# Minibinder variants against a type I restriction-modification specificity protein

The target is a bacterial type I restriction modification DNA specificity domain-containing protein.

Target sequence: MRCSEDSLYNIAWLMGDETHNLYSLATWKNGLPFKKIDLAPAGLPVIKIAELNNGITGSTSYTNGVYSSDVYMTKGDYAFSWSGNPQTSIDIFKYSLPDGWLNQHIFKVTPDESIVDRSFFFFLMKALKPVFSAIATNKQTTGLGHITVADMKRMMVPIPSLNTQRRIATVLGHIQSEIENLNRTNGYLPA

Starting binder: MTKEERDELFDIVSTVLYMLYHILEAQGYSDKQAKAIIRIVAVKIHERYGLDNVQDFFKILDA

Binding was never measured; all structures and outcomes here are computed predictions.

## 1. Binder Glu8 and Met19

The starting binder, our first working design, receives glutamate 8 to glutamine and methionine 19 to valine. Glu8 forms a salt bridge with target Arg167, while Met19 nestles among target Trp13, Leu14, Phe120, Phe123, Leu124, Ala127 and Leu172. This variant is predicted to bind far worse.

No reliable bound structure emerges. Valine may be too short for that hydrophobic pocket, although the two mutations' effects cannot be separated.

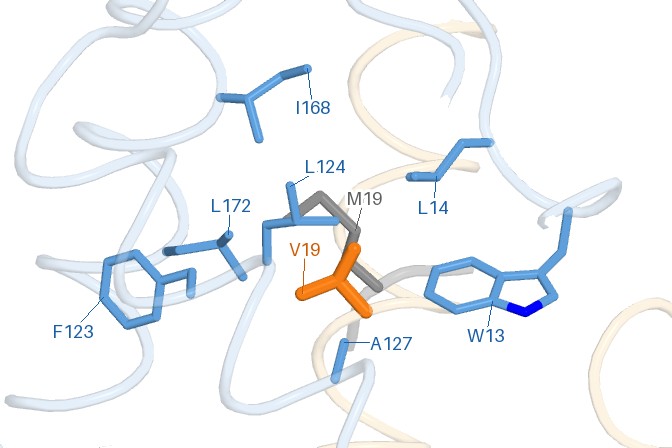
Methionine 19 to valine, old side chain gray and new orange, with target residues including Trp13, Phe123 and Leu172 in blue. Dashes in these pictures mark polar contacts in a single prediction; only those that persist from model to model count as bonds in the text.

## 2. Binder Ile12

Isoleucine 12 to histidine alters a first-helix residue resting against target Thr164 and Arg167. Introduced into the working design, it produces a predicted loss in binding.

Histidine keeps only Thr164, and binder Val16 loses target Val171. Despite new contacts elsewhere, a polar ring seems to fit here less well than a branched hydrocarbon.

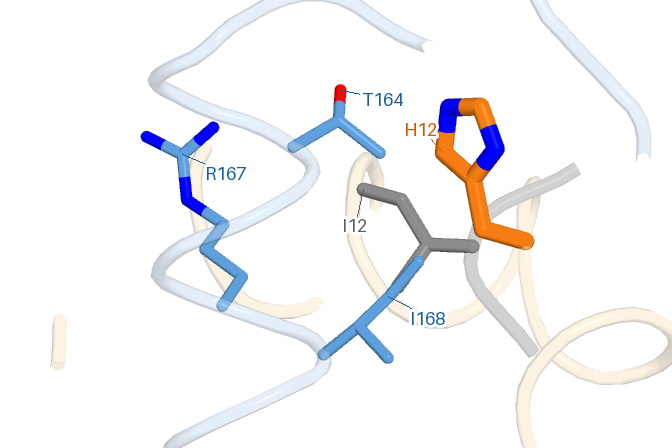
Isoleucine 12 to histidine, beside target Thr164, Arg167 and Ile168.

## 3. Binder Gln27 and Tyr29

Glutamine 27 to isoleucine accompanies tyrosine 29 to methionine. Gln27 grazes target Gln176, and Tyr29, in the loop, hydrogen-bonds to target Asn183. Edited this way, the binder is expected to bind much less strongly.

Its placement becomes uncertain, leaving no contacts to show which mutation is responsible.

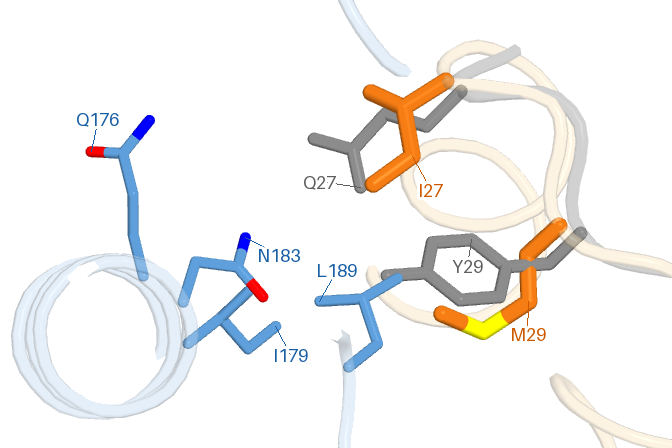
Glutamine 27 to isoleucine and tyrosine 29 to methionine, near target Gln176 and Asn183.

## 4. Binder Ala26

Alanine 26 to glycine removes a methyl group that meets target Lys129 and Pro130 late in the binder's first helix. Predicted binding improves greatly, and this becomes the working design.

Glycine only brushes those residues. Having no side chain may let the helix settle more comfortably against the target.

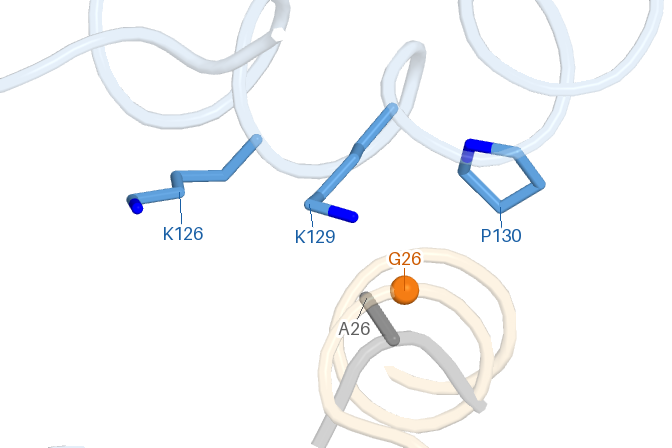
Alanine 26 to glycine, facing target Lys126, Lys129 and Pro130.

## 5. Binder Ile40

Isoleucine 40 to valine shortens a second-helix side chain touching target Pro130. The mutant is expected to bind about as well as the working design, which stays unchanged.

Valine makes no lasting target contact, suggesting that the proline contact contributes little.

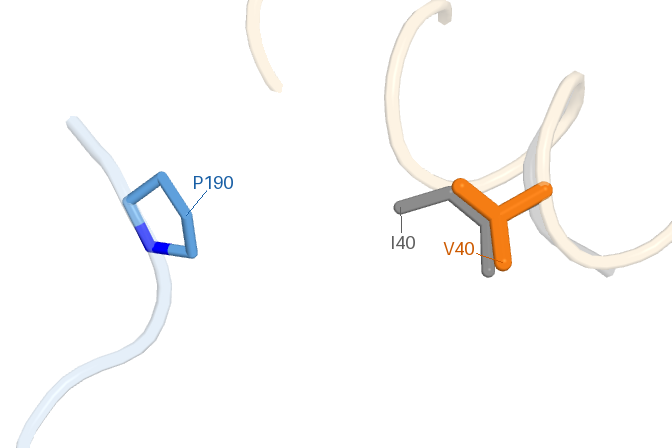
Isoleucine 40 to valine, near target Pro190.

## 6. Binder Met19

Methionine 19 to histidine changes the residue enclosed by target Trp13, Leu14, Phe120, Phe123, Leu124 and Leu172. The variant binds far worse in the prediction.

Histidine reaches target Phe120, Ala127 and Leu172 but loses the rest. A rigid, polar ring probably cannot follow this greasy pocket's contours as flexible methionine does.

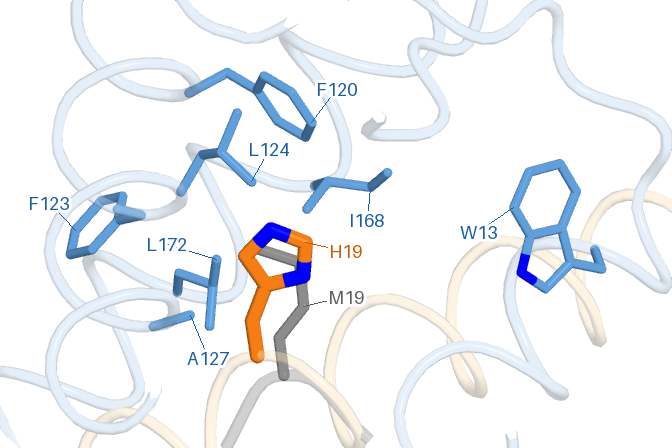
Methionine 19 to histidine, amid target Phe120, Ala127, Leu172 and their neighbors.

## 7. Binder Val41

Valine 41 to isoleucine enlarges a second-helix residue lying against target Ile175. It produces no net change in computed binding and is not kept.

Isoleucine meets the same partner, so the extra carbon apparently adds little.

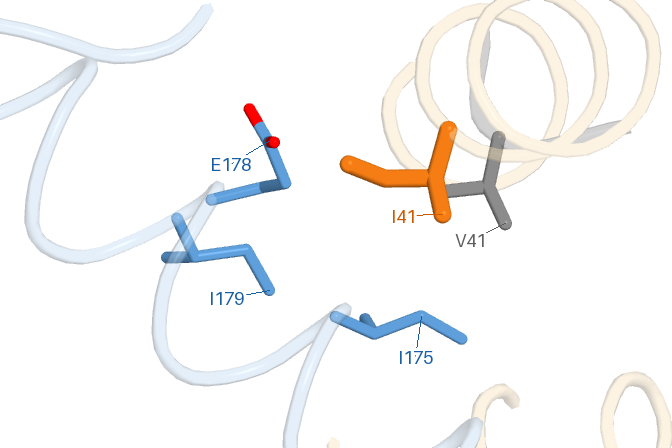
Valine 41 to isoleucine, beside target Ile175, Glu178 and Ile179.

## 8. Binder His22 and Tyr29

Histidine 22 to valine is paired with tyrosine 29 to isoleucine. His22 touches target Trp13 and Ala127, while Tyr29 now leans on target Leu189. With these mutations, the binder is predicted to hold on much less strongly.

Val22 trades target Trp13 for Pro130, Ile29 has no stable partner, and binder Met19 loses target Leu124. Looser packing around the pocket could explain the loss, but neither mutation is tested alone.

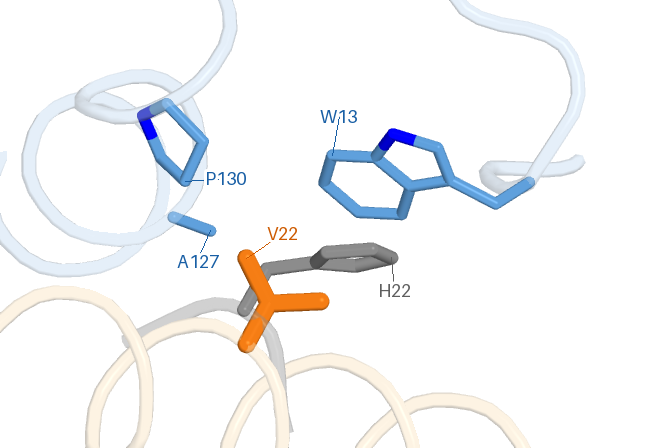
Histidine 22 to valine, with target Trp13, Ala127 and Pro130.

## 9. Binder Gly26

Glycine 26 to asparagine adds a side chain where the binder skims target Lys129 and Pro130. Modelled binding suffers greatly.

Asparagine hydrogen-bonds to the backbone of target Lys126 and presses on Lys129, while binder Glu25 loses target Pro130. The new bond probably cannot repay the cost of bulk in a tight space.

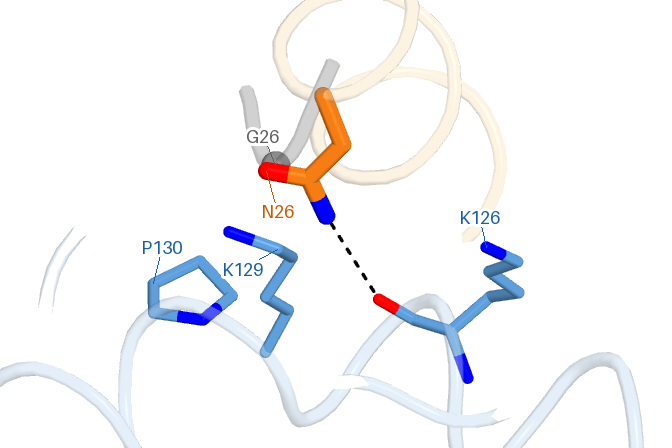
Glycine 26 to asparagine, facing target Lys126, Lys129 and Pro130.

## 10. Binder Met19

Methionine 19 to arginine replaces the side chain within the target's cluster of leucines and aromatic rings. The mutant is expected to bind far less avidly than the working design.

No dependable binding arrangement is found. Burying a positive charge among nonpolar residues is the likely problem.

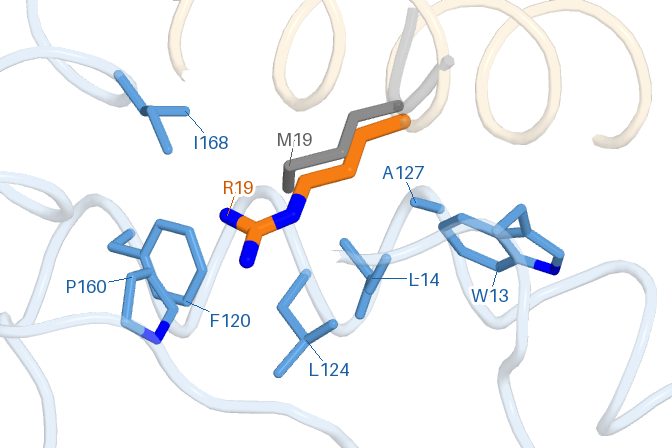
Methionine 19 to arginine, overlaid on the earlier design's pose near target Trp13, Phe120 and Leu124.

## 11. Binder Tyr18 and Ile23

Tyrosine 18 to phenylalanine comes with isoleucine 23 to aspartate, both in the first helix. Tyr18 contacts target Trp13, and Ile23 contacts target Phe123, Lys126 and Ala127. This variant is computed to bind far worse.

Phe18 retains its partner, whereas Asp23 loses Phe123 and scarcely reaches the others. A short, charged residue on a largely nonpolar surface is a plausible cause, though it is not tested separately.

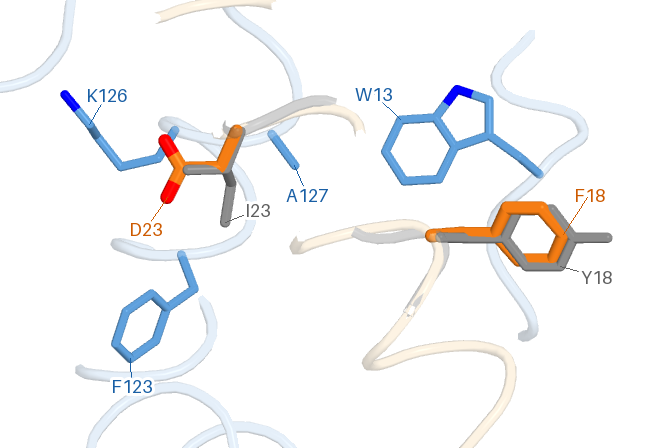
Tyrosine 18 to phenylalanine and isoleucine 23 to aspartate, with target Trp13, Phe123, Lys126 and Ala127.

## 12. Binder Tyr18

Tyrosine 18 to glutamate swaps the ring beside target Trp13 for an acid. It produces essentially no change in predicted binding, and the working design keeps tyrosine.

Glutamate still touches the tryptophan, perhaps through its methylene groups, so an aromatic ring seems unnecessary.

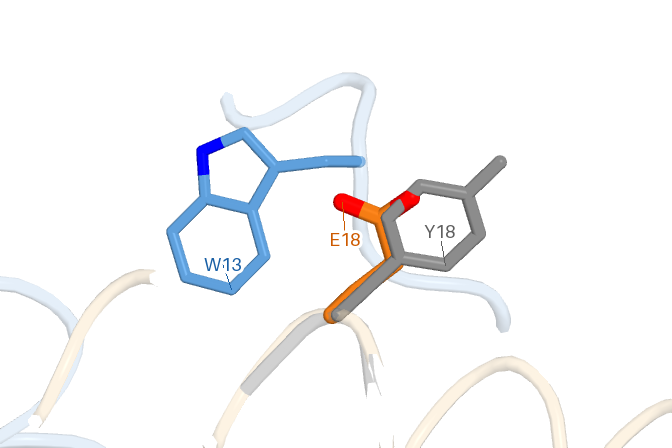
Tyrosine 18 to glutamate, beside target Trp13.

## 13. Binder Tyr18 and Ile37

Tyrosine 18 to phenylalanine joins isoleucine 37 to alanine. Tyr18 rests on target Trp13, and second-helix Ile37 on target Ile179 and Leu189. So edited, the binder is expected to bind about as strongly, and neither mutation is kept.

Phe18 preserves its contact, while Ala37 falls out of steady reach. Both the tyrosine hydroxyl and the isoleucine's packing appear dispensable.

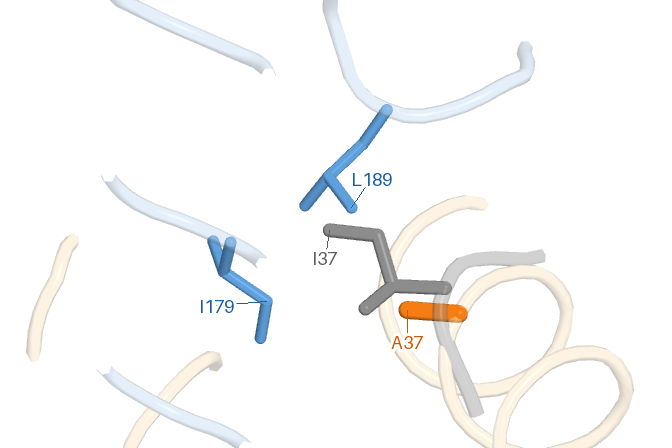
Isoleucine 37 to alanine, near target Ile179 and Leu189.

## 14. Binder Ser14 and Met19

Serine 14 to glutamine is combined with methionine 19 to arginine. Ser14 has no regular target partner, while Met19 fills the hydrophobic pocket. Predicted binding suffers severely.

The binder cannot be placed with confidence. Arginine alone has the same effect in variant 10, so it probably suffices here.

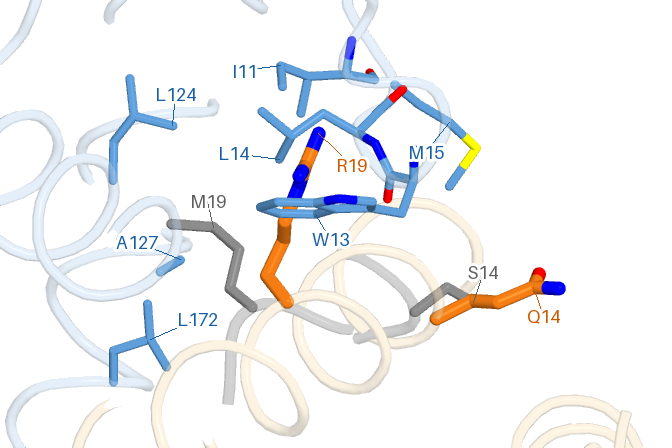
Serine 14 to glutamine and methionine 19 to arginine, overlaid on the earlier design's pose near target Trp13, Met15 and Leu124.

## 15. Binder Glu8 and Tyr29

Glutamate 8 to lysine and tyrosine 29 to arginine replace the partners of target Arg167 and Leu189, respectively. Together they produce no net change in modelled binding and are not carried forward.

Lys8 loses the salt bridge, while Arg29 hydrogen-bonds to the backbone of target Pro190. Either the old contacts matter little or the changes offset each other.

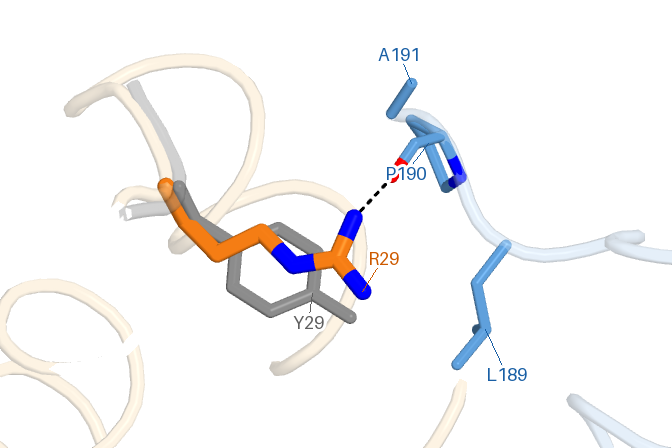
Tyrosine 29 to arginine, near target Leu189, Pro190 and Ala191.

## 16. Binder Leu20 and Glu25

Leucine 20 to tryptophan and glutamate 25 to leucine alter first-helix residues touching target Ile175 and Pro130, respectively. The mutant is expected to bind more avidly than the working design, and replaces it.

Trp20 spreads across target Leu172, Ile175, Gln176 and Ile179 and hydrogen-bonds to the Leu172 backbone, while Leu25 only grazes target Pro130. Binder Val16 and Leu17 gain target Ile175, although some contacts lapse, including binder Met19 with target Phe120. The broad indole ring and its NH donor plausibly help, but neither mutation is isolated.

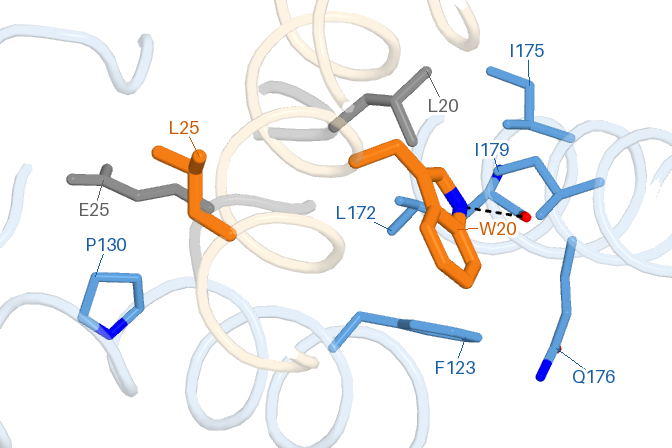
Leucine 20 to tryptophan and glutamate 25 to leucine, with target Pro130, Leu172, Ile175, Gln176 and Ile179.

## 17. Binder Tyr18

Tyrosine 18 to leucine changes the residue lying against target Trp13. This variant is predicted to bind better and becomes the working design.

Leucine keeps that contact, and binder Met19 regains target Phe120. A compact nonpolar neighbor may help methionine seat itself.

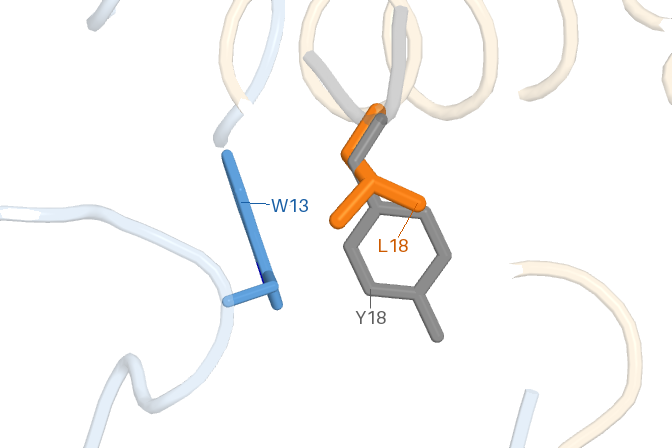
Tyrosine 18 to leucine, beside target Trp13.

## The best design and what the target wants

The best design carries alanine 26 to glycine, leucine 20 to tryptophan, glutamate 25 to leucine and tyrosine 18 to leucine. It is predicted to bind far better than the starting binder.

Final sequence: MTKEERDELFDIVSTVLLMWYHILLGQGYSDKQAKAIIRIVAVKIHERYGLDNVQDFFKILDA

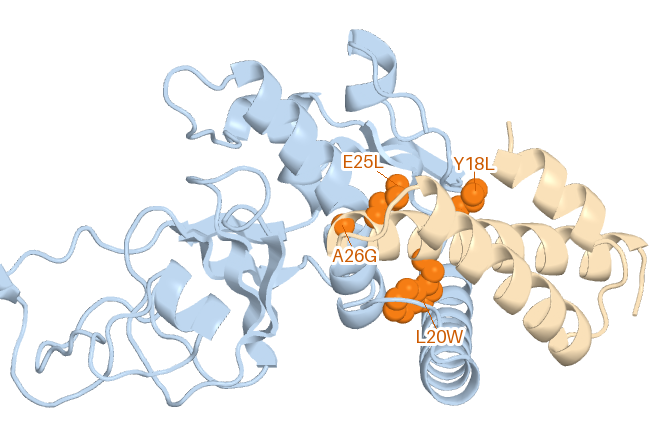
The final complex, with the target pale blue, the binder pale orange and side chains that differ from the start as orange spheres.

The predictions favor a largely hydrophobic face on the binder's first helix. They prefer flexible methionine at 19 for the target's pocket around Phe120 and Leu124, isoleucine at 12, and glycine at 26, where target Lys129 and Pro130 lie close. Leucine suits position 18, beside target Trp13. Paired mutations also support, less directly, tryptophan at 20 and retaining His22 and Ile23.

Binder positions 37, 40 and 41 tolerate modest changes in nonpolar size, and 8 and 29 accept positive charges together. The predictions argue against short, polar or charged residues at 19, histidine at 12, bulk at 26 and probably an acid at 23.